# Reworking a helical minibinder against a LexA family regulator

The target is a LexA family transcriptional regulator from Fulvivirgaceae, possibly just one domain of it.

Target sequence: MSQIGKNIKRIRSAKKLNQSQFAEIFGLTRGSVGAYEEGRAEPKIDTIIQIANNFSLSIDLLLNKELTVNDLFHFDVLHQKLDEAHHFQKPATQAFRKGGIGLVSLENQLEYIVNHTNKDFISHLPYIELPINFKGTTRAFELNGSEMEYNQNGLHHGDILLCLQTVKTKTKTKPGDVYVIVHKEGIITRRLKSAAKSGMNFISDDPNYADIEFATDDILELWNVKGAYSTYLNPPKMIENRVMLLENRLNELEKKIKS

Starting design: SEALWRELMRLAAELRAVYRDYLEAKREEQREKKEGGSMGTQRILHFIASYLHILERRINDYLARMNVLMDILEEEIAENQ

Here is the predicted structure of the unmutated complex.
């Protein structure tokens, strides 16, 4: 709850901005920034997006973690030095990944897009060992988003998708299969609708999401999803229903205490 | 006990605030779904999904903690009957 307010203060202090200067960047009042920092109010989703984008922070980091000065400094430096940094030159000899599946987490998706052809980067990915003998080049991707989930069925945000590398052509792809698309602007997961020479059309399993078409040249990598590993353990009832039931229970308990 | 009731009401206030944010984010998600199939829209939807995931975890934590406290209070009331 108040973690976003604490992180706003940390960001502002690290960037040496007063509350008025911070507010001006985001079209806020100084009073609103003060209220967010003190935990008296929560910023709107649009404001959170603007803060994350403006300071090049991941959303999970901004909302979940107590940011340190090193987190803020390292993230900026990492973006500027990825093509020059010596830590990508560390030898793969310490990686015991025979049969291992390299993992692209939500935290490193942008870094992956930049470095996806760098063998040293790939060899240092976190990995999963499974007793499954896949034929071909493997990768695992943490699913971002809810477009492949409908009525709580299907692939959930945070699922780990176990994938085989696929050539992005009509003859090497199968409509109806699920693919992870590494696009120059992001990584998404969709079901293939059709493939043509110049572009590939994808659909979501959630019918409320629009179809998306990519020019073939904008797809950096295509991965056929062969399985998924999930830690989605939430009860099957909707959050709204569970909150309603708890409120009803609280009301009944209040009546008993006051009687 | 009165201390347990006060803690329960504190958690209830926190749950209600997080739930309001959750509902607002759900409404924003529905708006963005209607904007069409671009990578810009998809990045916004992915941000909202990450945010909703965090809020859902917080809501689940509050629900679990409040249910435990209500179990204790209900047992105390039953023992005084």
């Amino acid at each position: 709850m108040s973690q976003i307010g604490k992180n706003i203060k940390r960001i502002r202090s690290a960037k040496k901005l007063n509350q008025s200067q911070f507010a001006e960047i985001f079209g806020l009042t100084r009073g609103s920034v003060g209220a967010y920092e003190e935990g008296r109010a929560e910023p709107k989703i649009d404001t959170i997006i603007q803060i994350a984008n403006n300071f090049s922070l991941s959303i999970d980091l901004l909302l979940n973690k107590e940011l340190t000065v090193n987190d803020l400094f390292h993230f900026d430096v990492l973006h500027q030095k990825l093509d020059e940094a010596h830590h990508f030159q560390k030898p793969a000899t310490q990686a015991f990944r025979k049969g291992g599946i390299g993992l692209v987490s939500l935290e490193n998706q942008l870094e992956y897009i930049v470095n996806h052809t760098n063998k040293d980067f790939i060899s240092h990915l976190p990995y999963i060992e499974l007793p499954i003998n896949f034929k071909g080049t493997t990768r695992a991707f943490e699913l971002n988003g809810s477009e492949m989930e409908y009525n709580q069925n299907g692939l959930h945000h945070g699922d780990i998708l176990l994938c085989l590398q696929t050539v992005k052509t009509k003859t090497k792809t199968k409509p109806g299969d699920v693919y992870v698309i590494v696009h120059k602007e992001g990584i998404i997961t969709r079901r293939l609708k059709s493939a043509a020479k110049s572009g590939m059309n994808f659909i979501s399993d959630d019918p409320n999401y629009a179809d998306i078409e990519f020019a073939t040249d904008d797809i950096l990598e295509l991965w056929n999803v062969k399985g998924a590993y999930s830690t989605y353990l939430n009860p099957p009832k909707m959050i709204e229903n569970r909150v309603m039931l708890l409120e009803n229970r609280l009301n009944e308990l209040e009546k008993k205490i006051k009687s | 006990s009165e201390a347990l009731w006060r803690e329960l009401m504190r958690l209830a206030a926190e749950l209600r605030a997080v739930y309001r944010d959750y509902l607002e984010a759900k409404r924003e998600e529905q708006r963005e779904k209607k904007e069409g199939g671009s990578m810009g829209t998809q990045r916004i939807l992915h941000f909202i999904a990450s945010y909703l995931h965090i809020l859902e975890r917080r809501i689940n934590d509050y629900l679990a903690r409040m249910n435990v406290l209500m179990d204790i209070l209900e047992e105390e009331i039953a023992e005084n009957q």

The starting design has two helices joined by a loop. Its ends lie against the target's C-terminal helix, around Leu246, Leu250 and Leu253. Nearer the loop, binder Lys33, Met39, Gln42 and His46 meet a patch of target strands and loops. All structures and outcomes here are computed, not measured. Each step is compared with the working design, the best so far.

## Step 1: p.Ala12Ile and p.Met70Ser

This pair brings a large predicted loss. Binder Ala12 only grazes target Leu250, while binder Met70 rests against target Leu246, Arg249, Leu250 and Leu253. The variant cannot be placed reliably, so its contacts are unknown. Serine may leave the leucines uncovered, or isoleucine may crowd them.

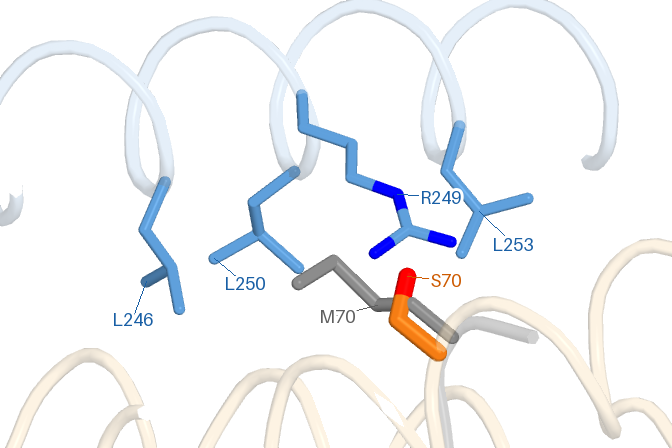
Binder p.Met70Ser overlaid on the earlier pose near target Leu246, Arg249, Leu250 and Leu253, with the old side chain gray, the new one orange and target residues blue. These views use one predicted model apiece and draw its polar contacts as dashes; the text counts only contacts that most of the models share.

## Step 2: p.Met9Ala, p.Ala12Asp, p.Asp21Asn and p.Met39Val

Predicted binding is weaker. Binder Asp12 puts a negative charge near target Glu247, and the shorter binder Val39 no longer reaches target Gly186 or Ile188; either could be costly. Binder Ala9 loses target Leu250, and position 21 stays out of contact. A new hydrogen bond from binder Glu29 to target Ser146 apparently cannot compensate.

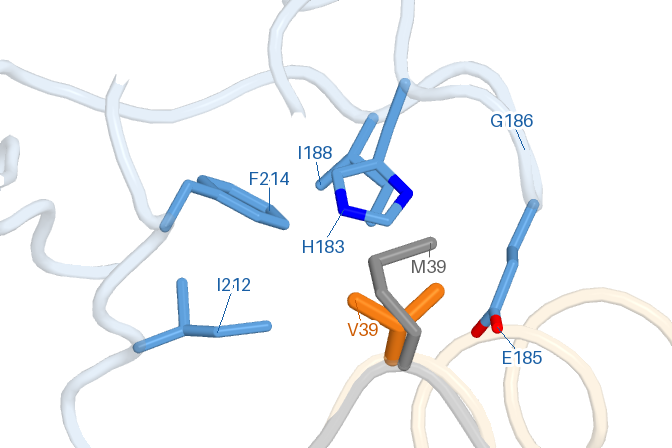
Binder p.Met39Val beside target His183, Glu185, Gly186, Ile188 and Phe214.

## Step 3: p.Leu8Ala, p.Ser38Gly, p.His46Thr and p.Ala49Gly

By the model, this variant is far less likely to bind. Binder Thr46 still touches target Asn144 but lacks histidine's hydrogen bonds to that residue's backbone and to target Glu147. Binder Ala8 leaves target Leu250, binder Gly49 only skims target Gly145, and position 38 remains marginal. The pose shifts, plausibly because several supports shrink at once.

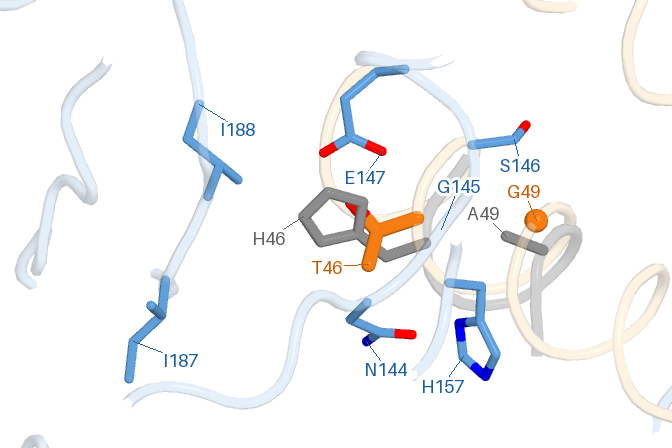
Binder p.His46Thr and p.Ala49Gly near target Asn144, Gly145, Glu147 and Ile188.

## Step 4: p.Gln42Glu

This single substitution ranks worse. Binder Gln42 hydrogen-bonds to target Glu147 and Arg190. Glutamate forms a salt bridge with the arginine but brings like charge close to Glu147, and trades contact with target Ile188 for Ile212. A neutral amide, which both donates and accepts hydrogen bonds, seems better suited to oppositely charged neighbors.

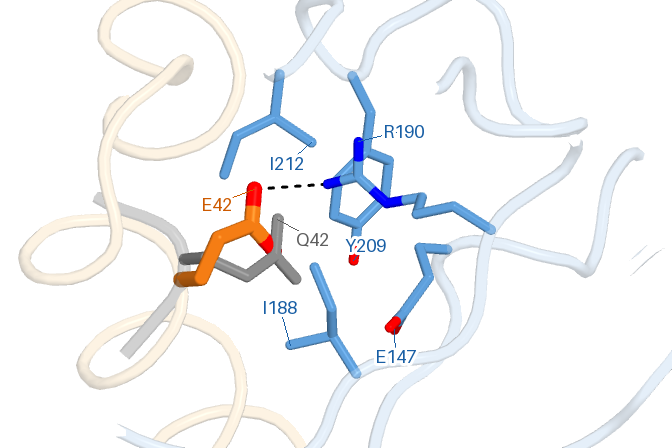
Binder p.Gln42Glu with target Glu147, Ile188, Arg190 and Ile212.

## Step 5: p.Lys33His, p.Glu56Leu, p.Arg58Ala and p.Met66Glu

The result is predicted to bind much worse, and no dependable pose emerges. Beforehand, binder Lys33 pairs with target Asp206, binder Glu56 touches target Ile239, binder Met66 covers target Leu246, and binder Arg58 has no lasting partner. Losing the salt bridge or placing a charge against leucine could each be responsible.

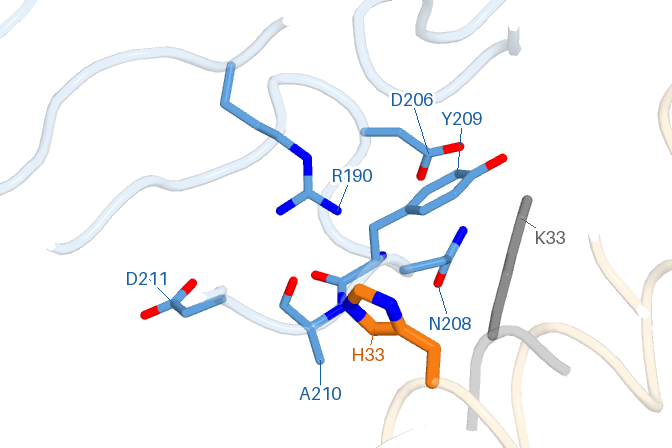
Binder p.Lys33His overlaid on the earlier pose, near target Asp206, Asn208 and Tyr209.

## Step 6: p.Asn67Thr and p.Glu74Tyr

Predicted binding is about the same, so neither is kept. Binder position 67 loses its hydrogen bond to target Arg249, and position 74 its salt bridge. Binder Tyr74 instead bonds to that arginine's backbone and lies along target Leu253 and Lys256, which may offset the losses.

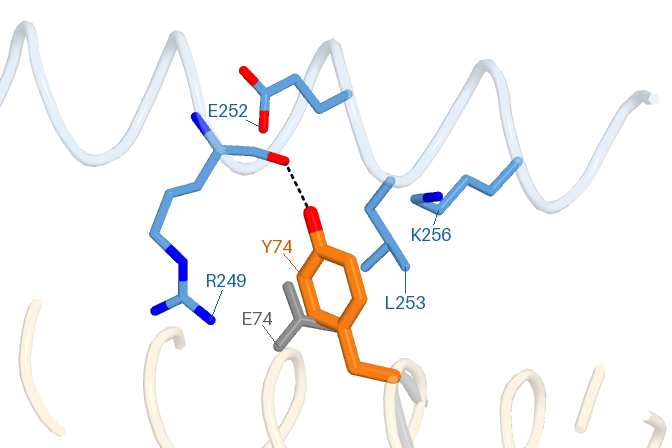
Binder p.Glu74Tyr beside target Arg249, Leu253 and Lys256.

## Step 7: p.Gln42Glu and p.Phe47Gln

Together these give a predicted loss. The binder adopts a different pose, in which Glu42 has none of glutamine's contacts and position 47 still has no steady partner. Since p.Gln42Glu also ranks worse alone, this says little about p.Phe47Gln.

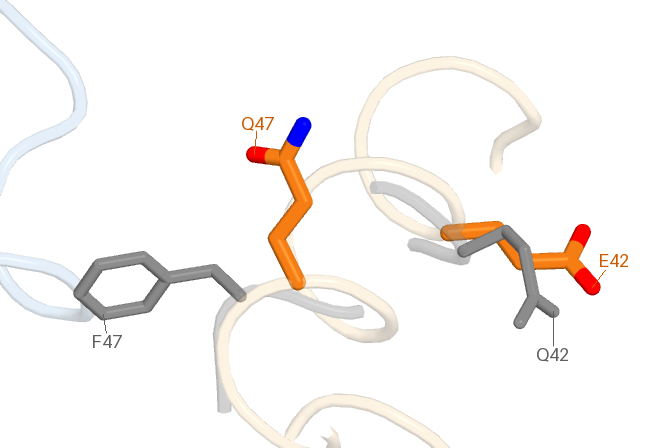
Binder p.Phe47Gln and p.Gln42Glu, with the old binder overlaid on the new pose and no target residue near enough to draw.

## Step 8: p.Arg43Tyr and p.His53Asn

The model rates this variant less likely to bind. Binder Tyr43 replaces a salt bridge to target Glu185 with packing and a backbone hydrogen bond. Binder Asn53 still touches target His157, and binder Glu29 gains a bond to target Ser146. These contacts do not clearly explain the decline.

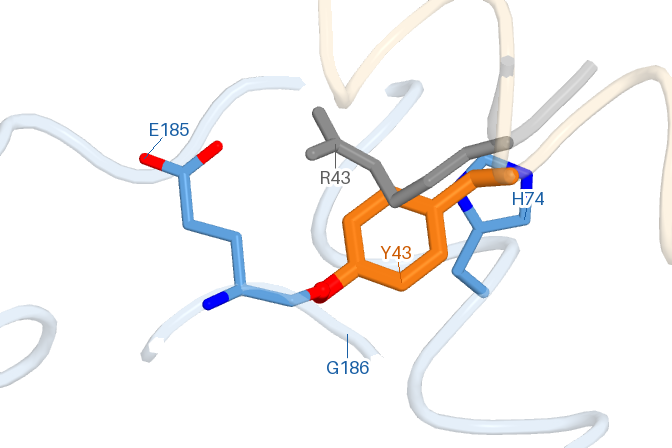
Binder p.Arg43Tyr near target Glu185 and Gly186.

## Step 9: p.Glu14Asp, p.Val18Leu, p.Asn60Ile and p.Glu74Arg

This set ranks far worse, with no trustworthy pose. Binder positions 14 and 18 have no steady target contact beforehand. The others offer likelier explanations: isoleucine cannot reproduce binder Asn60's hydrogen bonds to target Asn234 and Arg242, and binder Arg74 could repel target Arg249.

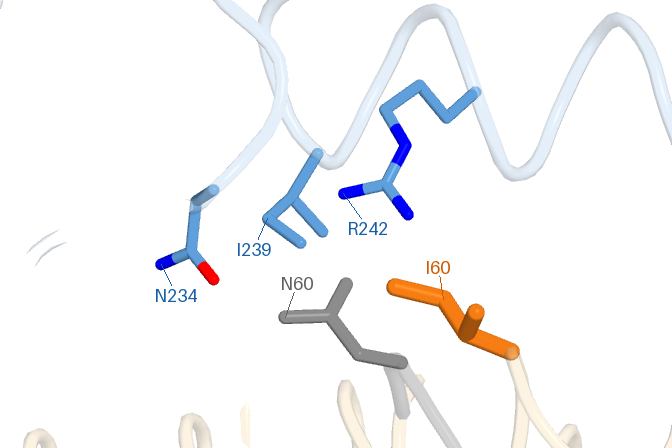
Binder p.Asn60Ile overlaid on the earlier pose, near target Asn234, Ile239 and Arg242.

## Step 10: p.His46Gln

This substitution yields a predicted gain and enters the working design. Binder Gln46 gives up histidine's contacts with target Glu147 and Ile188, but keeps the hydrogen bond to the target Asn144 backbone and adds one to the target Ile187 backbone. Its flexible amide appears to span a gap that the short threonine of step 3 does not.

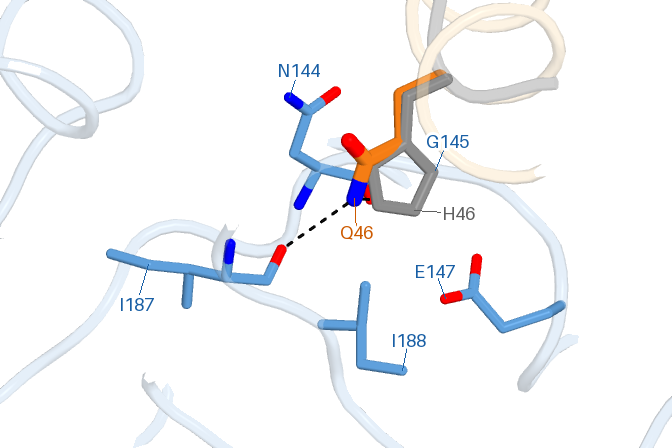
Binder p.His46Gln among target Asn144, Glu147, Ile187 and Ile188.

## Step 11: p.Met9Gln and p.Ser50Gly

Predicted binding is stronger, and both substitutions are carried forward. In the working design, binder Met9 only brushes target Leu250, and binder Ser50 only brushes target Asn144 and His157. Gln9 has no steady contact, and Gly50 retains just a faint touch on His157. These changes leave the improvement unexplained.

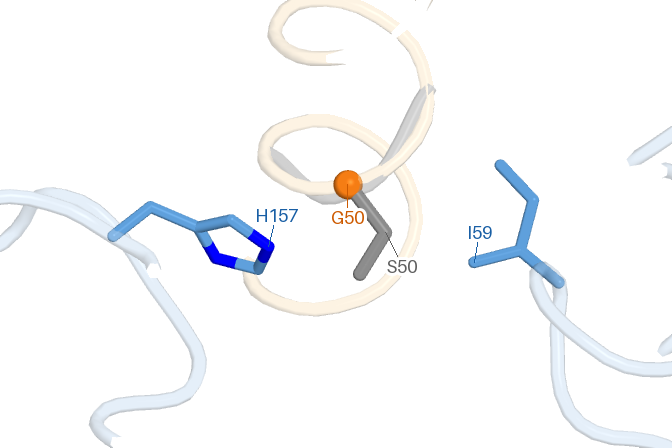
Binder p.Ser50Gly near target Ile59 and His157, with the old binder overlaid on the new pose.

## Step 12: p.Met39Ile

The ranking hardly moves, and methionine stays. Binder Ile39 loses target Gly186 but keeps target His183, Glu185, Phe214 and, unlike valine, Ile188. Binder Gln42 also recovers contacts with target Glu147 and Ile188. Either of these larger hydrophobic side chains seems adequate here.

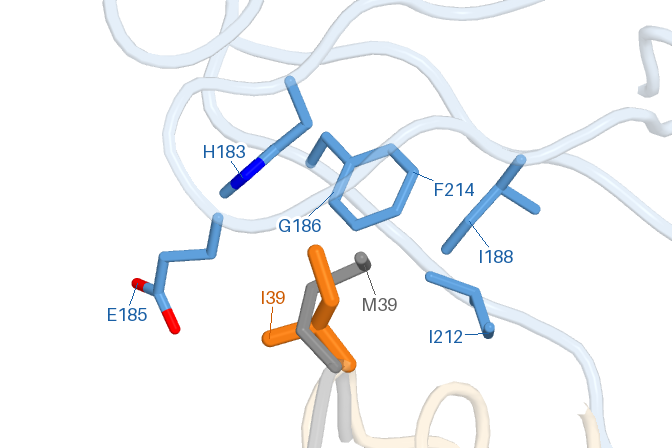
Binder p.Met39Ile against target His183, Glu185, Ile188 and Phe214.

## Step 13: p.Gly37Ser and p.Leu63Tyr

There is no clear predicted gain or loss, so the working design stands. In the binder's loop, Ser37 settles against target Ile212. Binder Tyr63 keeps target Arg242 and Leu246 but loses Val243, while binder Met39 slips off target Ile188. These small changes may cancel.

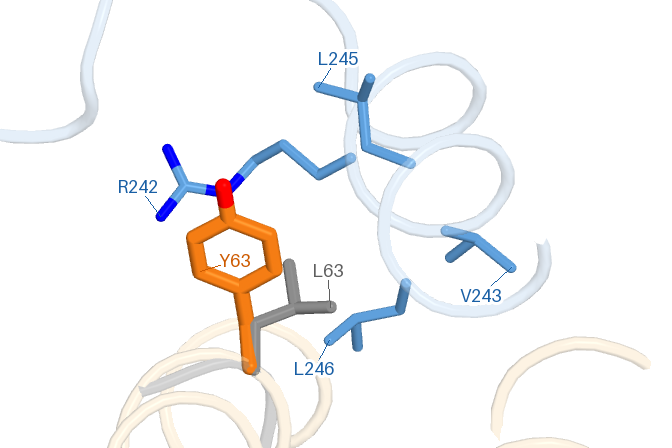
Binder p.Leu63Tyr beside target Arg242, Val243 and Leu246.

## Step 14: p.Lys33Trp and p.Asn60Tyr

This aromatic pair is predicted to bind worse. Binder Trp33 still lies on target Asn208 and Tyr209 but cannot form a salt bridge with Asp206. Binder Tyr60 touches target Asn234, Pro235, Ile239 and Arg242 without asparagine's hydrogen bonds. Bulk seems a poor trade for polar pairing, though the two effects cannot be separated.

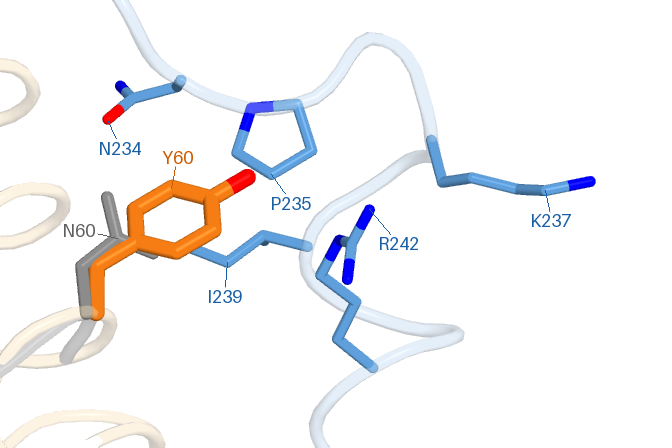
Binder p.Asn60Tyr near target Asn234, Pro235, Ile239 and Arg242.

## Step 15: p.Met39Ile, p.Arg43Leu, p.Phe47Gln and p.Glu56Lys

The combination ranks better and becomes the working design. Binder Phe47, by now resting on target Ile49 and Ile59, gives way to a glutamine that hydrogen-bonds to the backbones of target Leu57 and Ile59. Binder Leu43 sits against target Glu185, which arginine had come to touch only lightly. Binder Lys56 stays on target Ile239, and binder Tyr22 gains a bond to target Glu240. Binder Ile39 makes the same contacts as in step 12, where it is neutral. The new hydrogen bonds may help, but none of the substitutions can be credited individually.

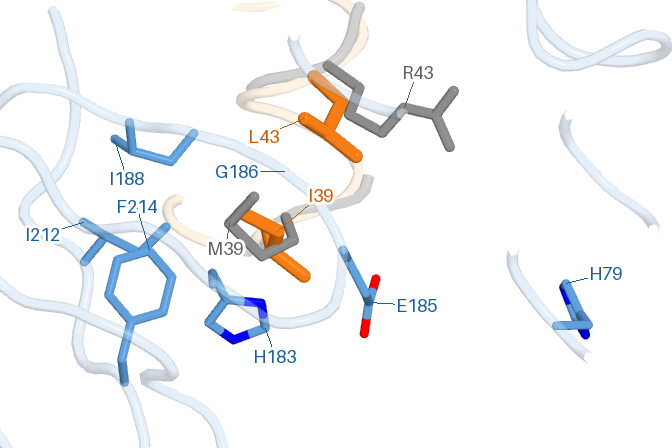
Binder p.Met39Ile and p.Arg43Leu with target His183, Glu185, Ile188 and Phe214.

## The resulting design and what the target wants

The best design combines steps 10, 11 and 15. It ranks far better than the start, and its modelled interface is confident.

Final design: SEALWRELQRLAAELRAVYRDYLEAKREEQREKKEGGSIGTQLILQQIAGYLHILKRRINDYLARMNVLMDILEEEIAENQ

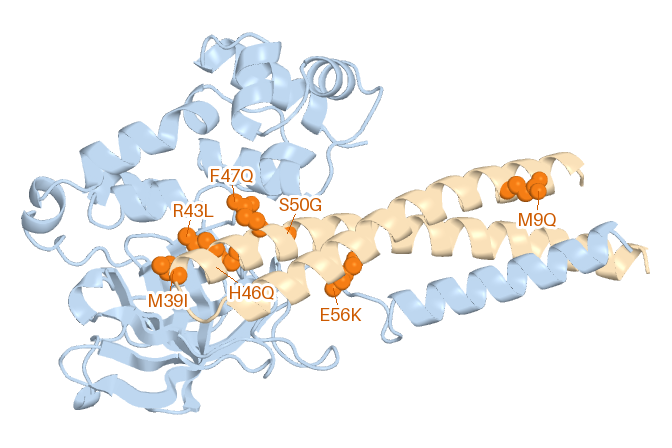
The whole final complex, with the target pale blue, the binder pale orange and side chains that differ from the start as orange spheres.

Along the target's C-terminal helix, the predictions favor hydrophobic cover from binder Trp5, Leu8, Leu63, Met66, Met70 and Leu73. Binder Arg16 and Asp71 flank it, pairing with target Glu247 and Arg249.

At the strands and loops, they favor methionine or isoleucine at binder position 39, lysine at 33 facing target Asp206, and neutral amides at 42, 46 and 60. Glutamine at 46 is the only gain traced to a single substitution. Binder Gln47 adds backbone hydrogen bonds near the target's N-terminal helices, though it is only tested in combination.

The clearest thing to avoid is a negative charge at binder position 42, beside target Glu147. Combined substitutions also argue, less firmly, against acids at binder positions 12 and 66, arginine at 74, short side chains at 39, 46 and 70, and giving up the polar pairings of Lys33 and Asn60.